User: The target is a CBS domain-containing protein from Reichenbachiella sp., possibly just one domain of it. What is the binding site like?

Target: MNLNTRISEIMEQDLITVDISDSLKEVMAIFNEIKIRHIPVLTGSSLIGMISHTDVLKVDEVNKIIINKVSVANRNIPEIELRKVMAQNPVTIEQDKTILDAAEVFAKNQFHALPVTSEGDLVGIITTTDIMKFIIGQTLI

Starting binder: MSPSERYLEEAIEELEREGIDPDSEEFRERLFDRIEDHPIELLFEASHAPDSEEAIEAAKEEIKRFLDRAQEVLEELERRLQ

A model of the two together, with the target as the first chain:
Amino acid sequence: MNLNTRISEIMEQDLITVDISDSLKEVMAIFNEIKIRHIPVLTGSSLIGMISHTDVLKVDEVNKIIINKVSVANRNIPEIELRKVMAQNPVTIEQDKTILDAAEVFAKNQFHALPVTSEGDLVGIITTTDIMKFIIGQTLI
Amino acid sequence: MSPSERYLEEAIEELEREGIDPDSEEFRERLFDRIEDHPIELLFEASHAPDSEEAIEAAKEEIKRFLDRAQEVLEELERRLQ
């Protein structure tokens, strides 16, 4: 295995995405039902964000605390917009870059997934798990 | 204790100091994030070593042991969520 392998050779192309108008509850449902940890957020066909399972769990815990401490039985608590939870304008990587290029981006950042582009269009996603599967031949469950 | 095992213990201790419930789904997911960081750091460091091919092979062996141990920890946490 060689770190000069192109991202397009190992990236996930069967994407599960959400629209910016989808609810946080819908995103949570996806994470609970499907074994993925990162979801691109689109408006139309344009990529505008990335949301991780961890990001959503942090927000949900805060909301539970707020609701439990301040009883507002006769109030509707506004739904949290995905724009407020997601990483906006995410760093992306072109599909003809290498696994080493992706690893360098991950090593310098706190995120674990990169949207992959081709001529500005979203064509895939590559994760730290994908790199480990390729390089080591094993992943976490 | 190996360097990889120290990393896992430090990650767990850090999450506990943040007050995150060790039996929660949030704890497991945040630990998973920390677990994913370590192999990337090891590969990045190895790729920049003077004898990078040898360093990468050594890093792969350390990563395999780390992932085996991390898997056991994640499975234990998953059992507690049931």

Model: The site is largely helical, with a hydrophobic patch around target Ala107, Met132, Ile135 and Ile136, and a polar stretch including Arg37, Thr54, Lys58 and His112. The binder meets it with its second helix (including positions 25–48) and third (including 56–75). All structures and outcomes here are computed, not measured.

User: Each variant is compared with the best design so far, and every swap is in the binder. What does His48→Lys + Ile63→Glu do?

Model: Predicted binding is much weaker, with no reliable placement of the binder. His48 has no lasting contact, but Ile63 rests against target Ile136, where a charged carboxylate probably fits poorly.

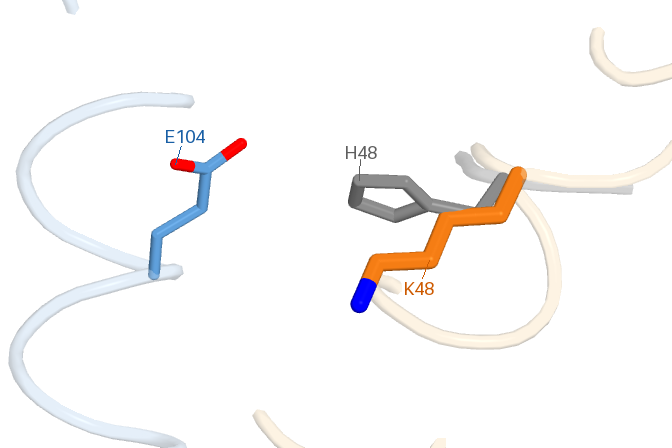
His48→Lys near target Glu104, overlaid on the earlier pose, with the old side chain gray, the new orange and target residues blue. Throughout, dashed lines are the polar contacts of just the one model drawn; the text counts only contacts that most of the models share.

User: And Glu41→Arg + Phe44→Tyr?

Model: The modelled interaction gets stronger, and both swaps carry forward. Neither residue at 41 engages the target. Tyr44 lies against target Glu104 and Ala107 as phenylalanine does, adding a hydroxyl that may suit this partly polar edge. Elsewhere, Glu25 loses its hydrogen bond to target His53 and Glu36 its salt bridge to target Arg37, so the contacts leave the gain unexplained.

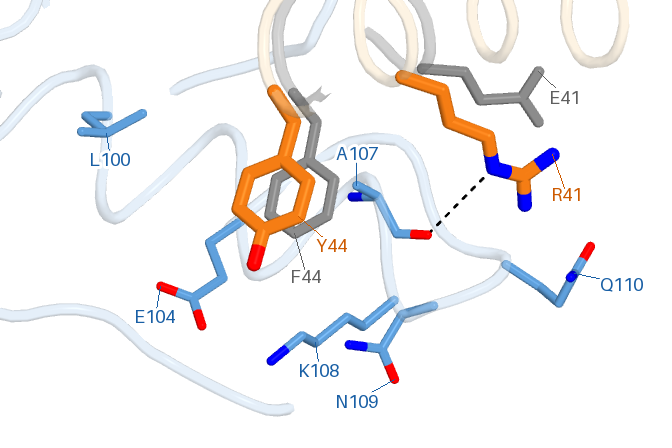
Phe44→Tyr and Glu41→Arg with target Glu104, Ala107 and Lys108.

User: What about Glu36→Lys + Ile40→Gly?

Model: This is predicted to be very harmful, leaving the binding arrangement uncertain. Glu36 hydrogen-bonds to target Thr128 and Thr129, while Ile40 nestles among target Ala103, Phe106, Ala107 and Ile131. Lysine cannot accept those bonds, and glycine removes the hydrophobic side chain, so either could be responsible.

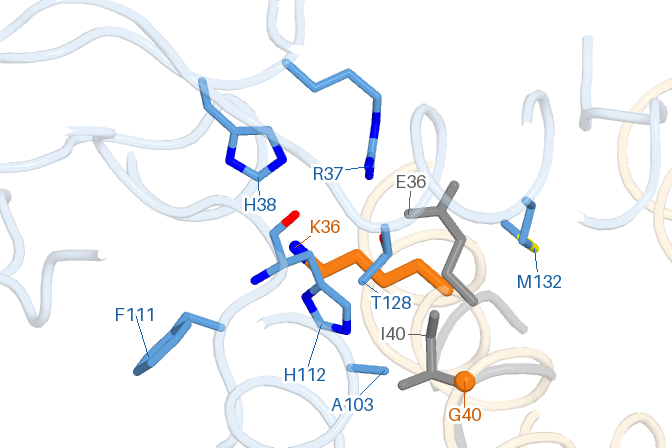
Glu36→Lys and Ile40→Gly overlaid on the earlier pose, near target Arg37, Ala103 and Thr128.

User: How does Arg30→Pro + Asp68→Leu fare?

Model: It is predicted to destabilize the complex greatly. Position 30 loses contact with target Lys58, and position 68 its hydrogen bond to target Gln138. Proline may also distort the second helix, consistent with nearby Glu25, Glu26 and Glu29 each losing a contact.

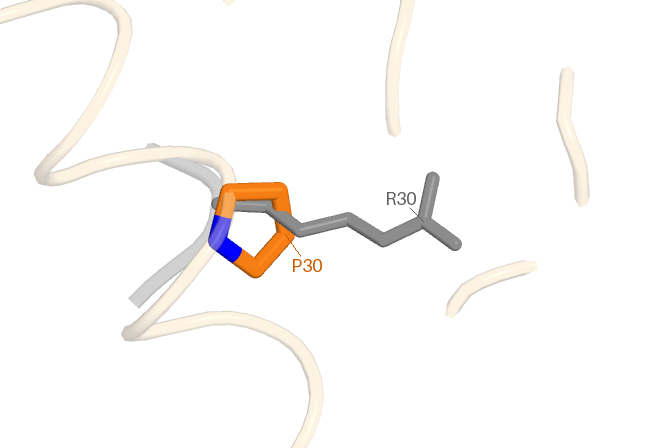
Arg30→Pro with the old binder overlaid on the new pose and no target residue close enough to draw.

User: Tyr44→Phe + Ser47→Asp?

Model: Predicted binding is weaker. Phe44 keeps tyrosine's partners and adds target Lys108, while Asp47 presses a charge against target Leu100, which serine only grazes. That mismatch or the missing hydroxyl at 44 could explain the loss.

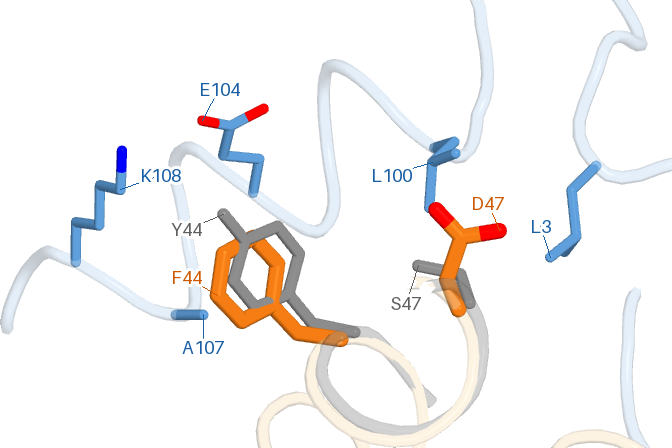
Tyr44→Phe and Ser47→Asp with target Leu100, Glu104 and Ala107.

User: What happens with Ser47→Leu + Leu74→His?

Model: The modelled interaction gets far weaker. Leu47 makes fuller contact with target Leu3 and Leu100, an apparently good hydrophobic match, but position 74 shifts from target Leu140 to Ile141, and Glu36 and Ile40 lose some contacts. Added bulk at 47 or polarity at 74 may unsettle the fit.

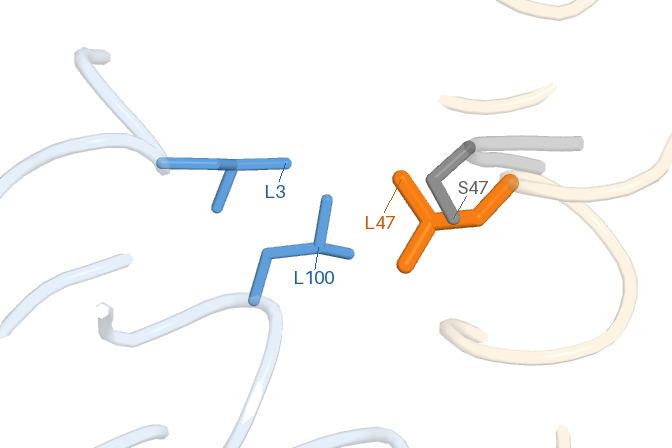
Ser47→Leu beside target Leu3 and Leu100.

User: And Glu29→Ile + Ile35→Ser?

Model: Predicted binding drops sharply, and no dependable complex emerges. Glu29 forms a salt bridge with target Arg37 and lies along His53 and Leu57, while Ile35 touches target Leu140. The swaps remove a charge and a hydrophobic side chain together, so their effects cannot be separated.

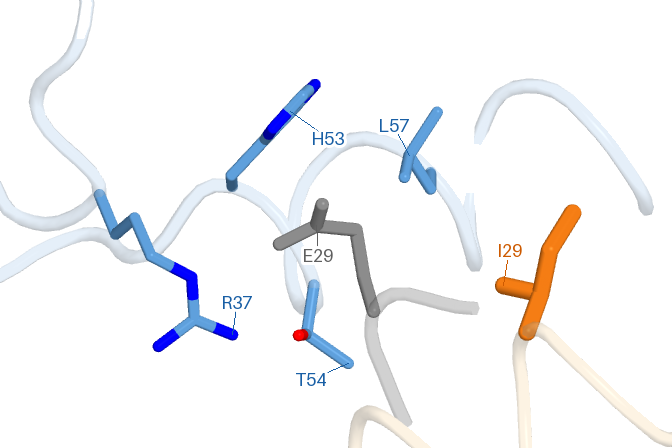
Glu29→Ile overlaid on the earlier pose, near target Arg37, His53 and Leu57.

User: What about Glu29→Gln + Ile35→Tyr?

Model: These too are predicted to be very harmful, with the binder's position unresolved. Glutamine keeps roughly glutamate's shape without its charge, while tyrosine is much bulkier than isoleucine. Both pairs replace Ile35, which may matter for meeting target Leu140 or supporting the binder's fold.

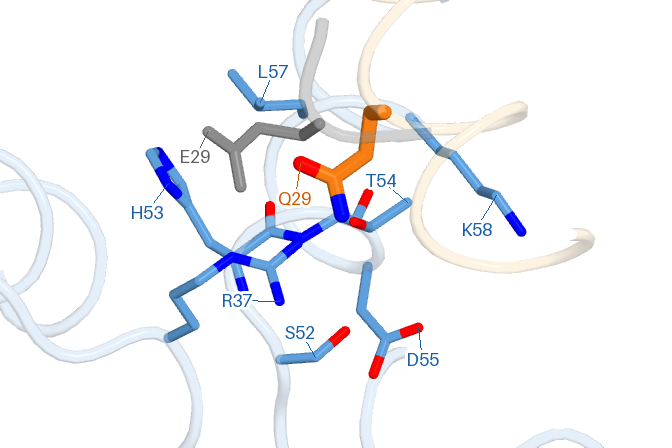
Glu29→Gln overlaid on the earlier pose, near target Arg37, His53 and Thr54.

User: Glu26→Asn + Ile40→Arg?

Model: The modelled interaction weakens greatly, with no trustworthy docking. Glu26 lies between an opposite charge, target Lys58, and a like one, target Glu61. The likelier problem is arginine, long and charged, replacing Ile40 in the hydrophobic pocket by target Phe106 and Ile131.

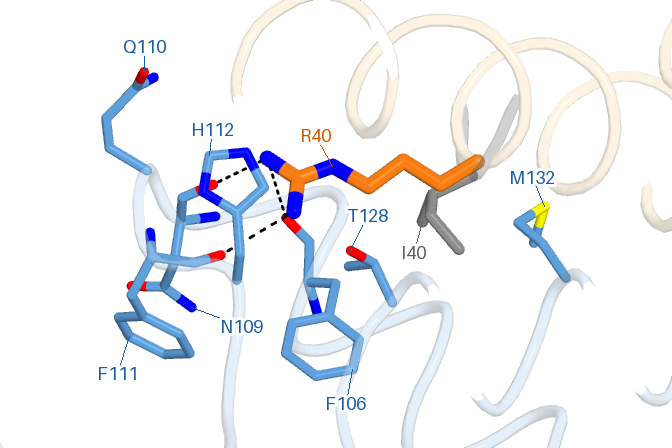
Ile40→Arg among target Phe106, His112, Thr128 and Met132.

User: How about Leu43→Thr + Leu74→Gln?

Model: This pair is predicted to destabilize the complex. Thr43 keeps target Ile135 and adds Leu3, but Gln74 lets go of target Leu140, as do Phe32 and Ile35. Reduced hydrophobic cover of Leu140 is a plausible cause.

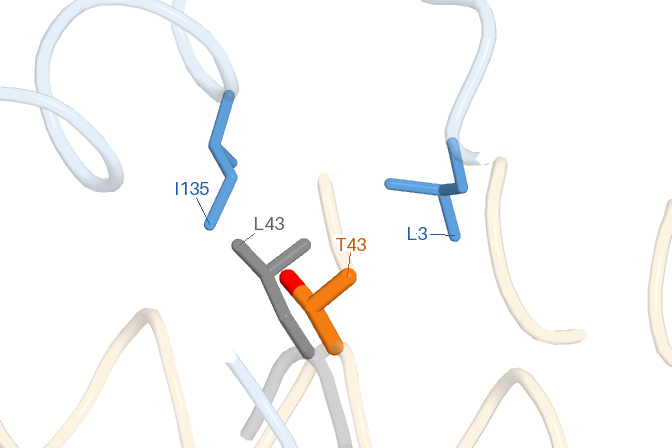
Leu43→Thr beside target Leu3 and Ile135.

User: And Glu29→Asp + Arg30→Ala?

Model: Predicted binding is weaker. Asp29 retains the salt bridge to target Arg37 and gains a hydrogen bond to His53, while Ala30 no longer reaches target Lys58. Arginine's long side chain may be useful despite the like charge, though the shorter acid could also contribute to the loss.

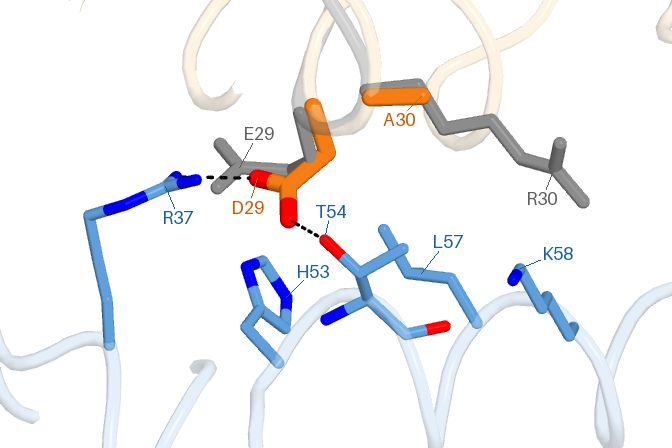
Glu29→Asp and Arg30→Ala with target Arg37, His53 and Lys58.

User: What does Arg30→His + Ile63→Leu do?

Model: The modelled interaction gets much weaker. Position 30 trades target Lys58 for Thr54, and Leu63 loses target Ile136, as does Lys64, although Leu67 picks it up. Leucine's different branching may alter how the third helix sits, but these modest shifts hardly explain so large a drop.

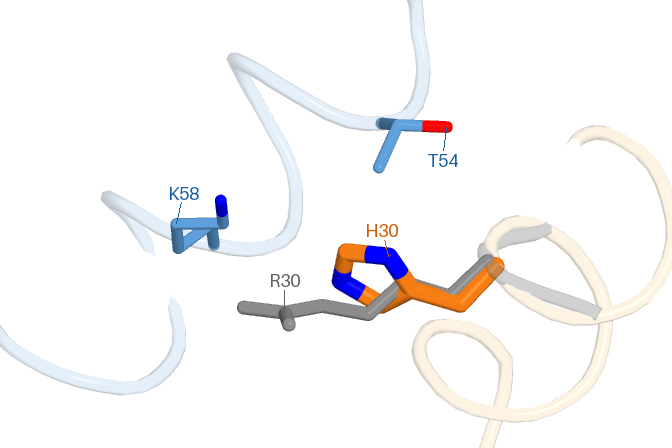
Arg30→His near target Thr54 and Lys58.

User: Glu26→Ser + Leu43→Asn?

Model: This is predicted to destabilize the complex severely, leaving its geometry in doubt. Serine shortens the side chain facing target Lys58, and asparagine puts a polar amide where Leu43 meets target Ile135. Both also favor helices less than the residues they replace.

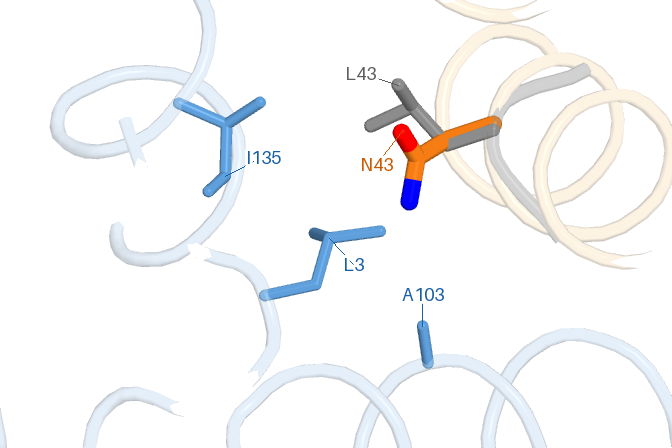
Leu43→Asn overlaid on the earlier pose, near target Leu3, Ala103 and Ile135.

User: What about Arg41→Trp + Ile63→Glu?

Model: Predicted binding is far weaker, and the binder cannot be placed with confidence. Arg41 has no stable partner on the target, whereas Ile63 touches target Ile136. Glu63 gives this result with two different companion swaps, suggesting that an acid is unwelcome in this hydrophobic setting.

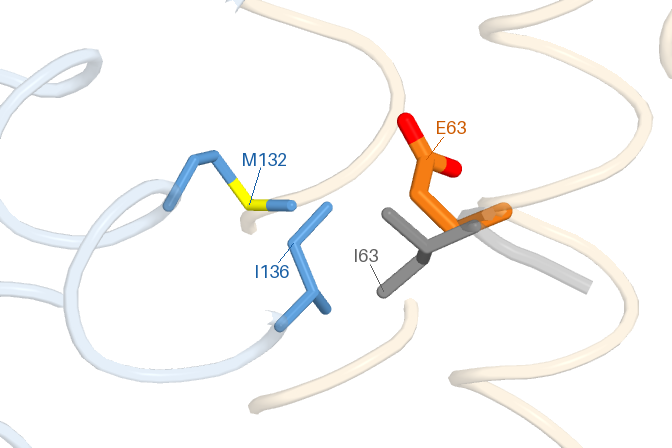
Ile63→Glu near target Met132 and Ile136.

User: And Glu25→Asp + Glu75→Arg?

Model: These are predicted to be harmless but bring no clear gain, so neither is kept. Asp25 still touches target Leu57, and position 75 stays clear of the target with either charge, which probably explains the tolerance.

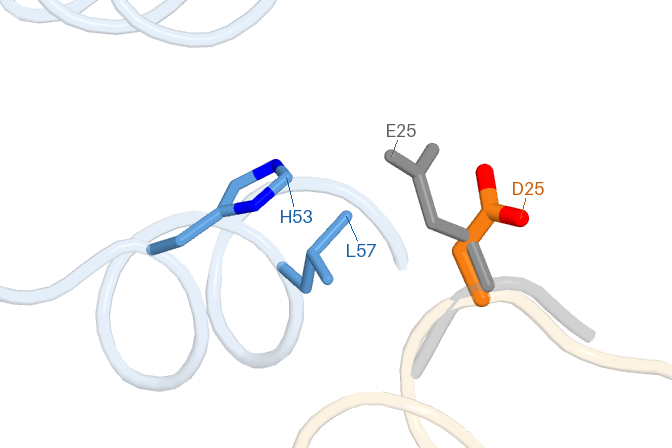
Glu25→Asp beside target His53 and Leu57.

User: How does Glu26→Leu + Lys60→Arg fare?

Model: The modelled interaction gets stronger, and both swaps join the best design so far. Leu26 keeps contact with target Lys58, adds Leu57 and removes the like charge near Glu61. Arg60 stays against target Ile135, exchanges Ile136 for Met1 and hydrogen-bonds to the Ile135 backbone. Better hydrophobic contact, less repulsion and the new bond could all contribute.

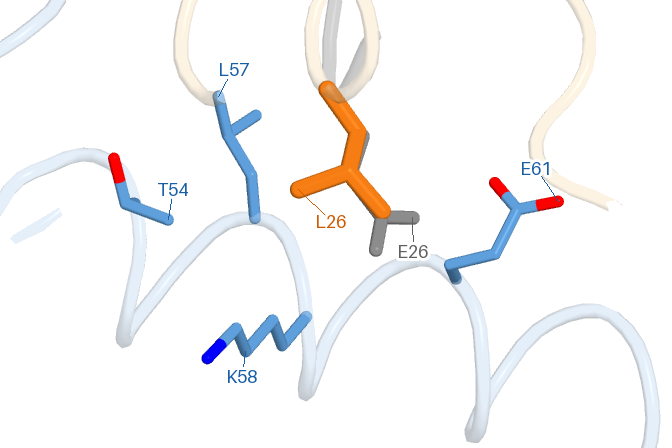
Glu26→Leu with target Leu57, Lys58 and Glu61.

User: Glu36→Asp + Asp37→Ser?

Model: Together they are predicted to be harmful. The shorter Asp36 keeps its hydrogen bond to target Thr128 but trades Thr129 for His112, while binder Ser37 loses aspartate's bond to that histidine. Ile40 also slips from target Phe106 and Ala107, suggesting that these polar contacts help seat the helix.

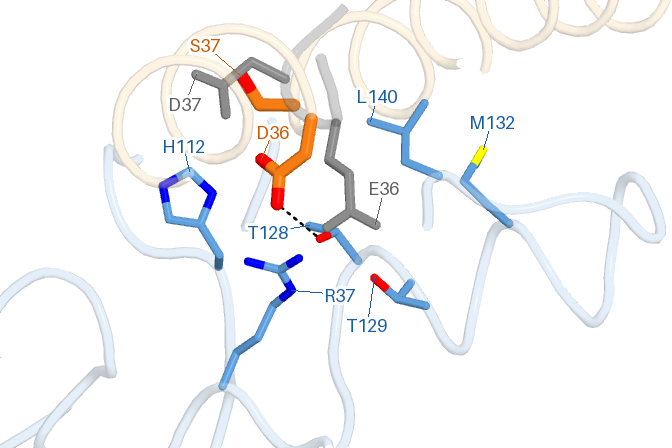
Glu36→Asp and Asp37→Ser with target His112, Thr128 and Thr129.

User: And Glu29→Ala + His48→Gln?

Model: Predicted binding is essentially unchanged, and the swaps are not kept. Ala29 gives up target Arg37, His53 and Leu57 and touches Thr54 instead, while position 48 remains uninvolved. Glu36 forms a salt bridge with target Arg37, perhaps compensating. Glu29's charge thus looks dispensable, which casts more suspicion on the earlier Ile35 swaps.

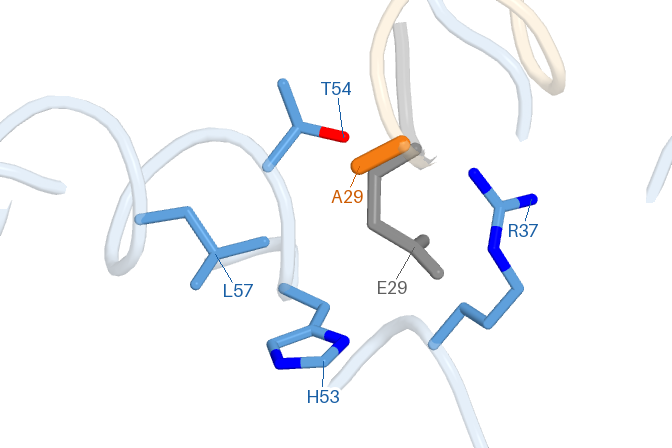
Glu29→Ala near target Arg37, His53, Thr54 and Leu57.

User: Which design is best overall?

Model: The one carrying Glu26→Leu + Glu41→Arg + Phe44→Tyr + Lys60→Arg. Its predicted binding is far stronger than the starting binder's, and its interface is modelled with confidence.

Final binder: MSPSERYLEEAIEELEREGIDPDSELFRERLFDRIEDHPIRLLYEASHAPDSEEAIEAAREEIKRFLDRAQEVLEELERRLQ

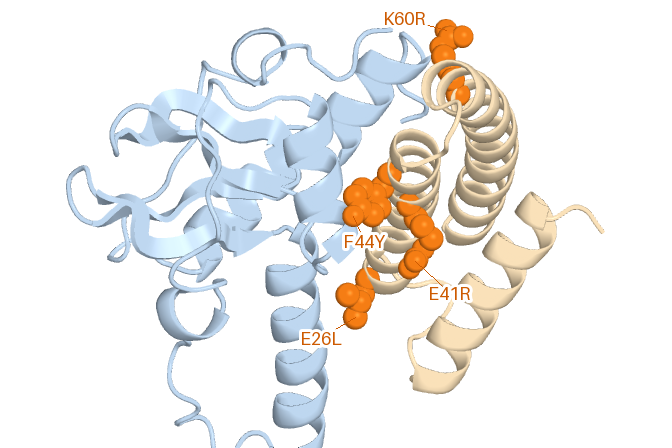
The final complex, with the target pale blue, the binder pale orange and changed side chains as orange spheres.

User: What does this target want from a binder?

Model: The predictions favor a hydrophobic center with well-placed polar neighbors, though paired swaps make each position's role an inference. Binder Ile40 fills the pocket by target Phe106 and Ile131, Leu43 covers target Ile135, and Tyr44 lies over target Glu104 and Ala107. Alongside them, the predictions favor acids: Asp33 for target Arg37 and Thr54, full-length Glu36 for the target's Thr128 and Thr129, and Asp37 for target His112. At the edges they favor leucine at 26 against target Leu57, arginine at 60 reaching the target's Ile135 backbone, a long side chain at 30 and a small neutral one at 47.

Binder positions 25, 29, 48 and 75 tolerate some change. The predictions argue against glycine or charge at 40, polar residues at 43 or 74, an acid at 63 and proline within the second helix. They also favor keeping Ile35, Ile63 and Leu74, which make no lasting target contact in the final model but may support the binder's shape.